# Nanobody edits against the flagellar chaperone FliS

The target is the flagellar secretion chaperone FliS from Gammaproteobacteria.

Target sequence: MSTSVIVNTHTETTTHHNPETITPYQVITLLLDGALERIDQAINHLSDGDIDEAAILVQKAVGIVGGLRESLNLSEGGEIADNLDALYEYIMSRLESISDDEPLIILAEVKNLLQEVYNGWDGISTSIK

Starting nanobody, numbered sequentially along the chain: QVQLVESGGGLVQAGGSLRLSCAASGSTSKPVLSGWYRQAPGKQRELVATINILGLTNYADSVKGRFTISRDNAKNTVYLQMNSLKPEDTAVYYCRHDAKVGGKWREYWGQGTQVTVSS

Backbone model:
């Protein structure tokens, strides 16, 4: 027996019980919903004059859209994945430049785009059953 | 160097129809967002309809069921079919594209086309 340390690892049992109840598809839906919620909250804060809180929420939304973008399989996803990647990149660019101009207009536009993706995503979910 | 040219505006009686066209010229990537906006005298410009790169559409509540946005990618043209027109639809209608040019996202607007709905 060498002087090596024997490492005992215990599998995290709670994560195995229902791995199929949280699919990659459902994660995407949760991320879209989370981004929309942050954008709605940012709009409300801007309307109330809470500029610093709105900026925090916008940065959280950027991070979520970045996660959505990284979840795409560009090598195998074809035209739909490429188009969605372009749309997410555009959304991130608009949000990152939000302080340069009319933030409520930019947020409304981004909200519409994400809502359209969310609604289309939900329709895909319904047809896949 | 993207240029948008609207056409199809004019004078029409209430209840009538018009079809607006927005032709894009110049070298561009496929737009991620295309849309129609309108501005009536004394009012701020407002969204009418959009179509995104996925083909998904959105409409202002005031035009839902009456207006239809569509796209012909082969012709680089976006359309707005306007049915059941009302005097309150009177405005200058502007086409908008958002596209990546020279590695940067840019917002392009047409010059506008007048729509006048008489009662």
């Amino acid at each position: 027996m060498s002087t090596s340390v024997i490492v005992n690892t215990h599998t995290e049992t709670t994560t195995h019980h229902n791995p199929e109840t949280i699919t990659p598809y459902q994660v995407i839906t949760l991320l879209l919903d989370g981004a929309l919620e942050r954008i709605d909250q940012a709009i409300n804060h801007l309307s109330d004059g809470d500029i610093d809180e709105a900026a925090i929420l916008v940065q959280k939304a950027v991070g979520i859209v970045g996660g959505l973008r990284e979840s795409l399989n560009l090598s195998e996803g074809g035209e739909i994945a490429d188009n969605l990647d372009a749309l997410y990149e555009y959304i991130m660019s608009r949000l990152e430049s939000i302080s340069d101009d009319e933030p409520l207009i930019i947020l409304a536009e981004v909200k519409n785009l994400l809502q359209e993706v969310y609604n289309g995503w939900d329709g895909i979910s319904t047809s896949i059953k | 160097q993207v240029q948008l040219v609207e056409s199809g505006g004019g004078l029409v009686q209430a209840g009538g129809s018009l079809r607006l066209s927005c032709a894009a010229s110049g070298s561009t990537s496929k737009p991620v967002l295309s849309g129609w906006y309108r501005q009536a005298p004394g009012k701020q410009r407002e969204l009418v309809a959009t179509i995104n790169i996925l083909g998904l559409t959105n409409y202002a509540d005031s035009v839902k069921g009456r207006f239809t946005i569509s796209r012909d990618n082969a012709k680089n043209t976006v359309y707005l079919q306007m049915n059941s027109l009302k005097p309150e639809d009177t405005a200058v209608y502007y086409c908008r594209h958002d596209a990546k040019v020279g590695g940067k996202w840019r917002e392009y607007w047409g010059q506008g086309t007048q729509v006048t709905v008489s009662s």

Everything said here about structures and binding is computed from a structural model: likely, but not verified by experiment.

## Asparagine 52 to phenylalanine, with leucine 54 to serine

Q: Both residues sit in CDR2 of the binder. Asn52 hydrogen-bonds to the target's Glu116, and Leu54 packs against the target's Asn83, Leu84 and Leu87. What happens when Asn52 becomes phenylalanine and Leu54 becomes serine?

A: The pair is predicted to be strongly harmful, and the starting design remains the working design. The model finds no placement it trusts, so no new contacts can be read. Phenylalanine cannot replace the hydrogen bond and serine offers little greasy surface, but this pair alone cannot say which edit matters more.

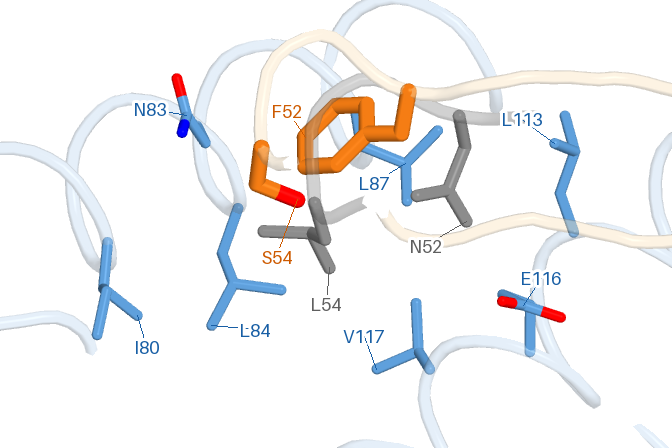
Asparagine 52 to phenylalanine and leucine 54 to serine near target residues Asn83, Leu84, Leu87 and Glu116, with the old side chains gray, the new ones orange and the target's residues blue. Dashes in these pictures mark polar contacts in a single prediction; the text follows the consensus of the predictions, so the two can differ.

## Arginine 96 to leucine

Q: Arg96, in CDR3, forms a salt bridge with the target's Glu109, though it also lies close to the target's Arg94, a like charge. Does leucine serve better here?

A: By the model, the candidate is much less likely to bind, and the edit is dropped. Its position on the target is too uncertain to yield contacts. Leucine carries no charge, so losing the partner for Glu109 probably outweighs any relief from Arg94.

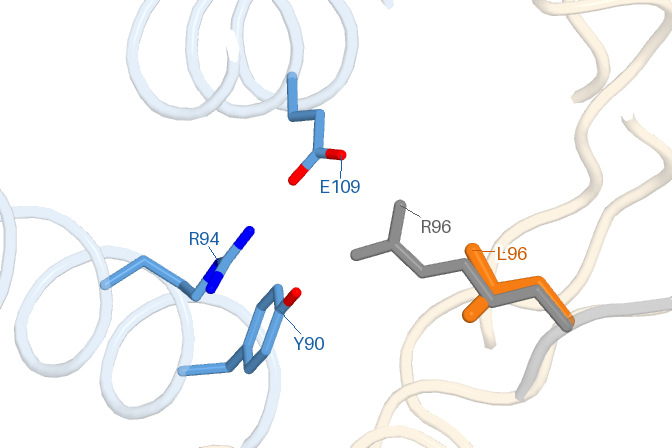
Arginine 96 to leucine, laid onto the earlier design's pose, with target residues Tyr90, Arg94 and Glu109.

## Arginine 96 to glutamine

Q: The same arginine, with the same salt bridge to Glu109 and the same crowding by Arg94, now becomes glutamine, which is polar but uncharged. Is polarity enough?

A: Predicted binding is again greatly reduced, and Arg96 stays. The model cannot settle on how this candidate sits. Since glutamine can hydrogen-bond but not form a salt bridge, the positive charge itself seems to matter.

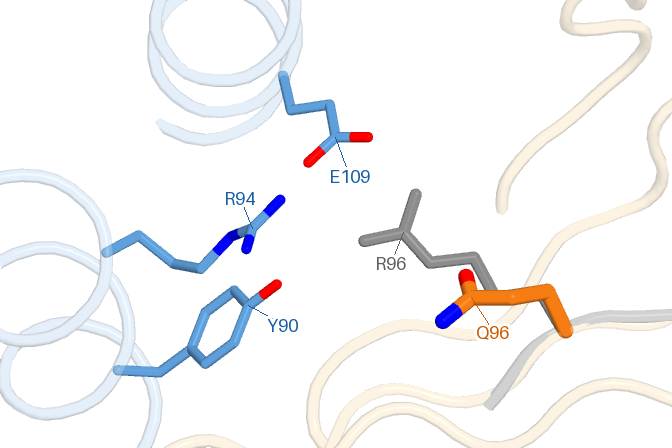
Arginine 96 to glutamine, laid onto the earlier design's pose, with target residues Tyr90, Arg94 and Glu109.

## Glycine 102 to arginine

Q: Gly102 is in CDR3 and makes no steady contact with the target. What does a long, positively charged side chain do there?

A: This edit is predicted to be helpful, and Arg102 is carried forward into the working design. Yet the new arginine makes no lasting contact with the target either, so the contacts do not explain the gain.

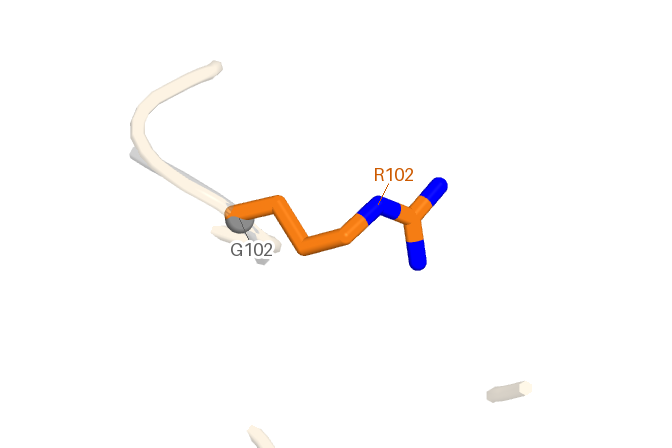
Glycine 102 to arginine, where no target residue is close enough to be drawn.

## Arginine 96 to serine, with tryptophan 105 to tyrosine

Q: Two CDR3 residues change together. Arg96 holds its salt bridge with Glu109 beside Arg94, while Trp105 packs against the target's Ala86 and Tyr90. How does the candidate fare with serine at 96 and tyrosine at 105?

A: It is predicted to be far worse than the working design, which stays as it was. No dependable interface emerges from the model. Loss of the charge at 96 is a likely contributor, given the other substitutions there, but the effect of tyrosine 105 cannot be separated out.

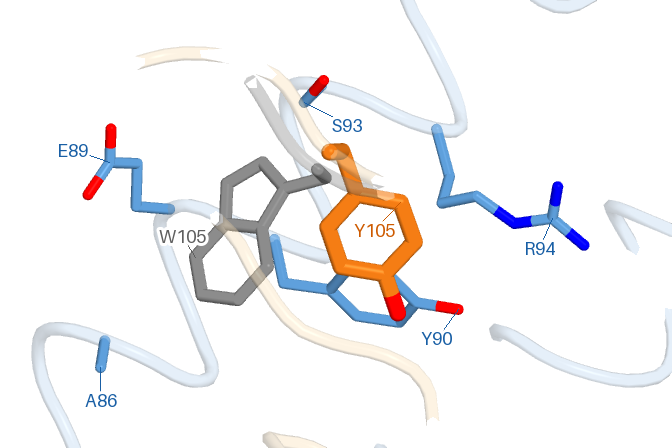
Tryptophan 105 to tyrosine, laid onto the earlier design's pose, with target residues Ala86, Glu89, Tyr90, Ser93 and Arg94.

## Asparagine 52 to phenylalanine, by itself

Q: Asn52 still hydrogen-bonds to Glu116. With Leu54 left alone and Arg102 in place, can phenylalanine be accepted at 52?

A: The edit is predicted to be strongly harmful even alone, and Asn52 is kept. The modelled complex is not reliable enough to show what Phe52 touches. A bulky, nonpolar ring in place of a small polar group that pairs with Glu116 is the probable problem.

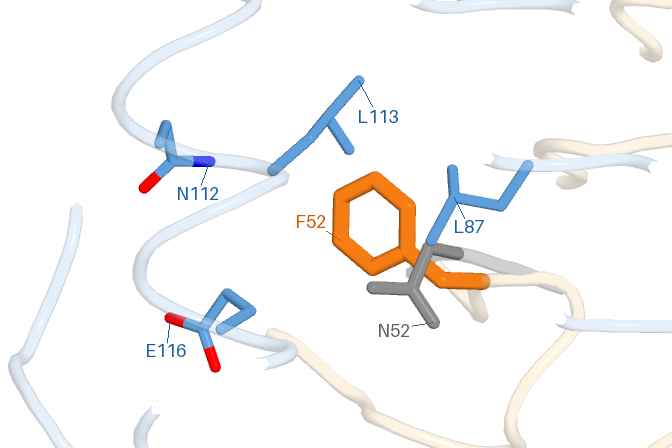
Asparagine 52 to phenylalanine, with target residues Leu87, Asn112, Leu113 and Glu116.

## Leucine 56 to isoleucine, with glutamate 107 to aspartate

Q: Leu56, in CDR2, packs against Glu116. Glu107, in CDR3, makes only slight contact with the target's Arg94. Both edits are conservative: one greasy residue for another, one acid for a shorter one. Do they pass unnoticed?

A: No: by the model, this candidate is much less likely to bind, and neither edit is kept. Ile56 still packs against Glu116, but Asp107 has no steady contact. Elsewhere, Leu33 gains packing on Leu113, while Asp98 loses its hydrogen bond to Tyr90 and comes near Glu109, and Trp105 loses Ala86. The shorter acid may reach less far, but the pair leaves the cause unresolved.

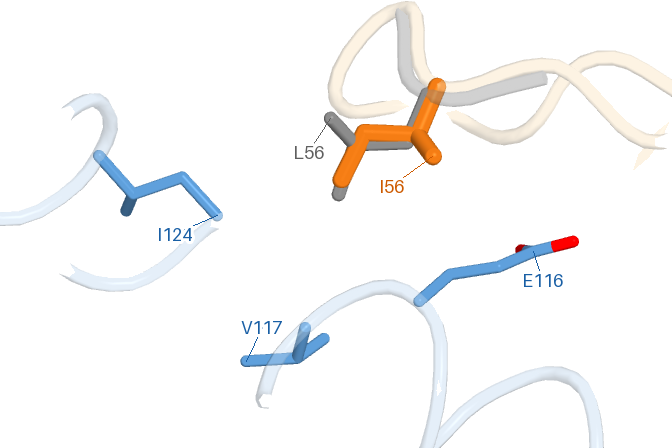
Leucine 56 to isoleucine, with target residues Glu116, Val117 and Ile124.

## Isoleucine 53 to serine, with leucine 54 to serine

Q: These CDR2 neighbours are both greasy. Ile53 packs on Asn83, and Leu54 on Asn83, Leu84 and Leu87. What if both become serine?

A: Predicted binding is greatly reduced, and both residues stay. The candidate has no trustworthy modelled interface. Two small polar side chains probably give up too much nonpolar contact, though the shares of 53 and 54 remain unknown.

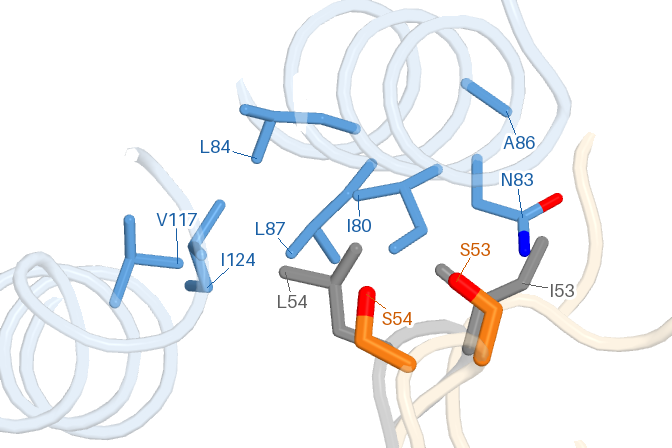
Isoleucine 53 and leucine 54 to serine, laid onto the earlier design's pose, with target residues Asn83, Leu84 and Leu87 among those drawn.

## Leucine 33 to glutamate

Q: Leu33, in CDR1, only grazes the target's Leu113 in the working design. With so little to lose, is glutamate tolerated?

A: The edit is predicted to be strongly harmful, and Leu33 is retained. How Glu33 would meet the target is left unclear. A negative charge suits neither greasy Leu113 nor nearby acidic Glu109, which may be why a seemingly minor position proves sensitive.

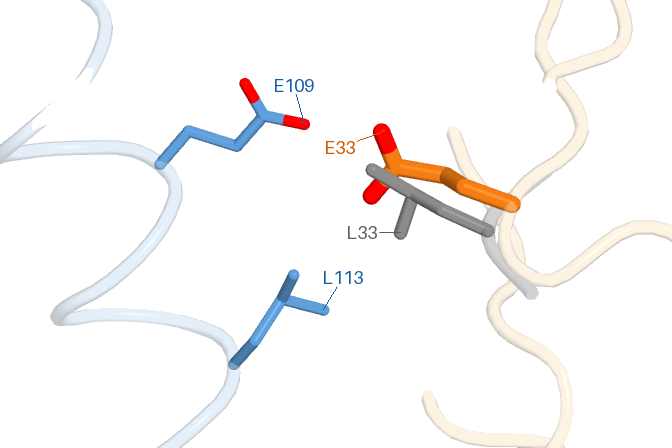
Leucine 33 to glutamate, with target residues Glu109 and Leu113.

## Leucine 56 to lysine

Q: Leu56 packs against Glu116, an acid. Would a positively charged lysine do better beside it?

A: The candidate is predicted to be worse, plainly though not drastically, and Leu56 stays. Lys56 still packs against Glu116, but the model shows no salt bridge. Asp98 also comes close to Glu109, a like charge that may add to the cost, although the contacts do not fully account for the result.

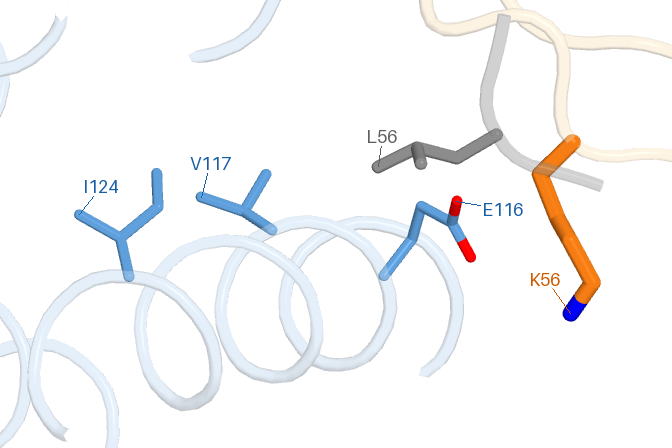
Leucine 56 to lysine, with target residues Glu116, Val117 and Ile124.

## Arginine 96 to asparagine

Q: Arg96 still bridges to Glu109 and sits near Arg94. How does asparagine, short and uncharged, compare?

A: By the model it is far less likely to bind, so the arginine remains. Once more, the pose is too doubtful to interpret. Asparagine lacks both the charge and the length of arginine, which fits the idea that Glu109 needs a positive partner.

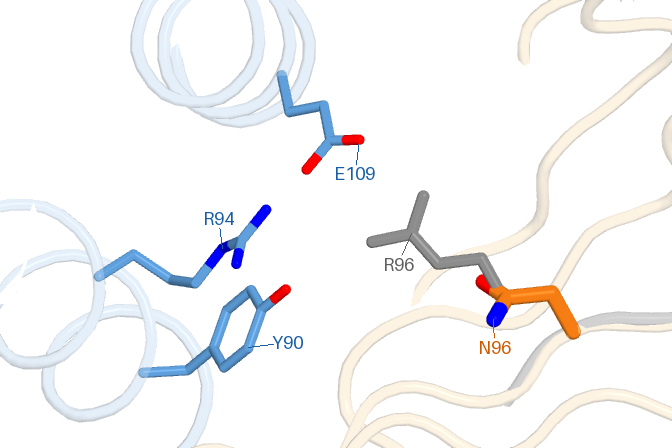
Arginine 96 to asparagine, laid onto the earlier design's pose, with target residues Tyr90, Arg94 and Glu109.

## Valine 32 to serine

Q: Val32, in CDR1, packs against Ala86, Leu87 and Tyr90 of the target. Can serine, similar in size but polar, stand in?

A: Strong harm is predicted, and Val32 is kept. The model gives no firm view of Ser32 at the interface. Its hydroxyl is probably a poor match for this largely nonpolar patch.

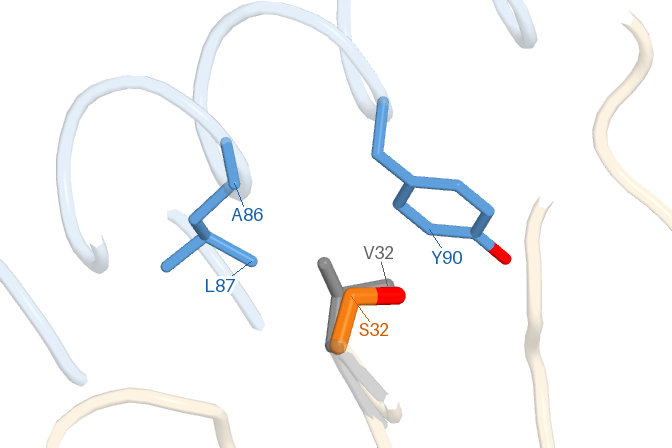
Valine 32 to serine, laid onto the earlier design's pose, with target residues Ala86, Leu87 and Tyr90.

## Tryptophan 105 to phenylalanine

Q: Trp105 packs against Ala86 and Tyr90. Phenylalanine keeps an aromatic ring but is smaller. Is that a loss?

A: Predicted binding is improved, and Phe105 joins Arg102 in the working design. The new ring packs on Glu89, Tyr90 and Ser93 instead of Ala86 and Tyr90. Leu33 now packs on Tyr90, Asn58 on Asn112, and Arg96 hydrogen-bonds to Tyr90. The smaller ring may let the surrounding loops settle closer.

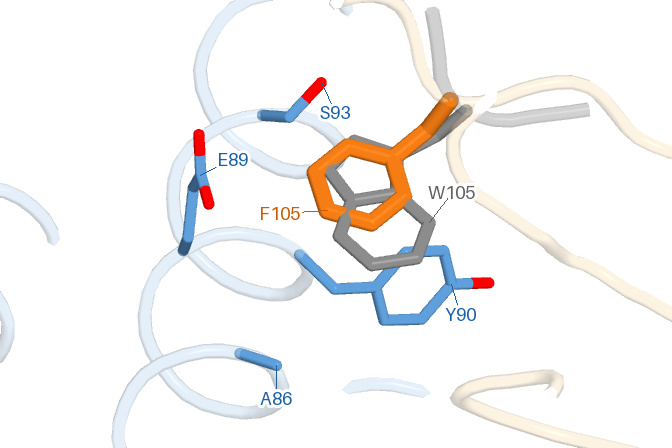
Tryptophan 105 to phenylalanine, with target residues Ala86, Glu89, Tyr90 and Ser93.

## Asparagine 52 to phenylalanine, revisited

Q: In the current working design, Asn52 packs on Leu87 as well as hydrogen-bonding to Glu116. With a greasy neighbour now in reach, does phenylalanine fit?

A: It is still predicted to be much worse, and Asn52 stays. The model again fails to place the candidate with confidence. Contact with Leu87 apparently does not make up for losing the polar partner of Glu116.

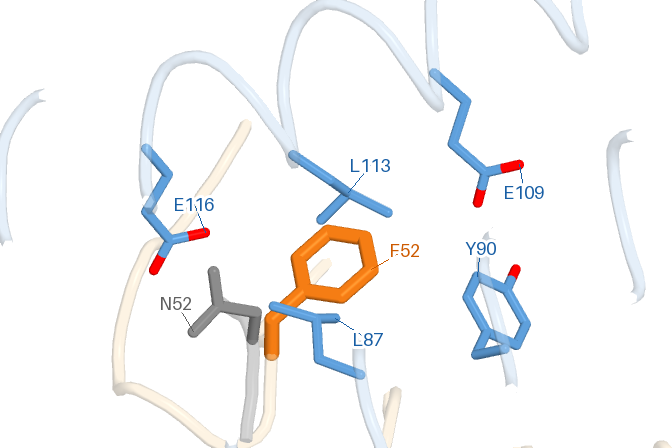
Asparagine 52 to phenylalanine, with target residues Leu87, Tyr90, Glu109, Leu113 and Glu116.

## Aspartate 98 to isoleucine, with phenylalanine 105 to tyrosine

Q: Both sit in CDR3. Asp98 hydrogen-bonds to and packs on Tyr90, while Phe105 packs on Glu89, Tyr90 and Ser93. What do isoleucine at 98 and tyrosine at 105 do together?

A: The candidate is more likely to bind, by the model, and both edits are carried forward. Ile98 keeps the packing on Tyr90 without the hydrogen bond. Tyr105 packs on Glu89 and Tyr90 and hydrogen-bonds to Glu89 and to the backbone of Ala86. Leu33 shifts from Tyr90 to Glu109 and Leu113, while Asn58 loses Asn112 and Arg96 its hydrogen bond to Tyr90. Tyrosine's added hydroxyl plausibly helps, but the edits were not separated.

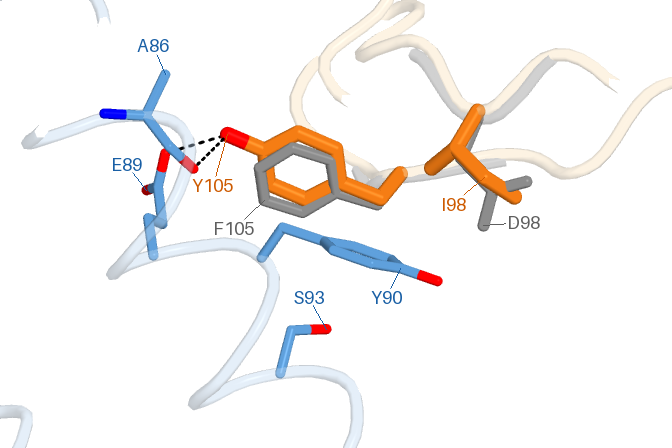
Aspartate 98 to isoleucine and phenylalanine 105 to tyrosine, with target residues Ala86, Glu89, Tyr90 and Ser93.

## The final design

This last candidate is the overall best, predicted to be far better than the start. It differs by isoleucine 98, arginine 102 and tyrosine 105.

Final nanobody sequence: QVQLVESGGGLVQAGGSLRLSCAASGSTSKPVLSGWYRQAPGKQRELVATINILGLTNYADSVKGRFTISRDNAKNTVYLQMNSLKPEDTAVYYCRHIAKVRGKYREYWGQGTQVTVSS

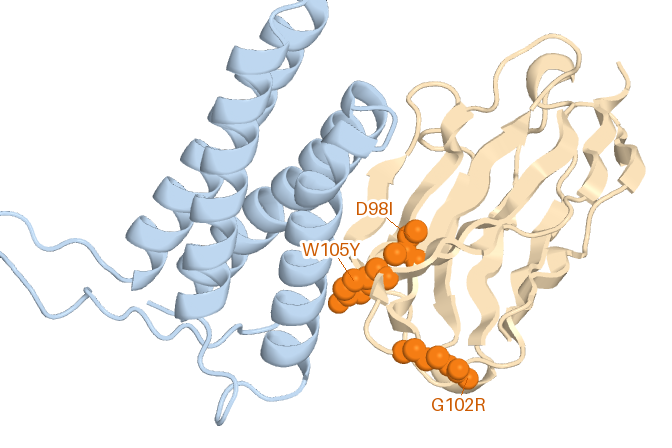
The whole final complex, with the target pale blue, the binder pale orange and the side chains that differ from the start shown as orange spheres.

## What this target wants from a binder

The predictions favor a binder that matches a helical surface where greasy patches lie among acids. Position 96 wants arginine to pair with Glu109; leucine, glutamine and asparagine each fail there alone. Position 52 wants asparagine, bonded to Glu116, and phenylalanine fails in every setting tried.

Position 32 favors a small greasy side chain against Ala86 and Tyr90, and position 33 favors leucine over an acid. Greasy residues at 53 and 54 also look valuable, though serine was tried there only in combinations. At 56, leucine is preferred to lysine; isoleucine remains unsettled because it came with another edit.

Position 105 favors an aromatic ring. Phenylalanine improves on tryptophan, and tyrosine does well alongside isoleucine 98, though its failure beside serine 96 shows that it depends on its surroundings. Arginine 102 helps without a visible contact. Lys30 and Lys100 form salt bridges with Glu79 and Glu89, and it seems prudent to keep them, but neither was tested.

What to avoid, by these predictions, is removing the charge at 96, placing a bulky ring at 52, or putting polar or acidic groups where CDR1 meets the greasy patches.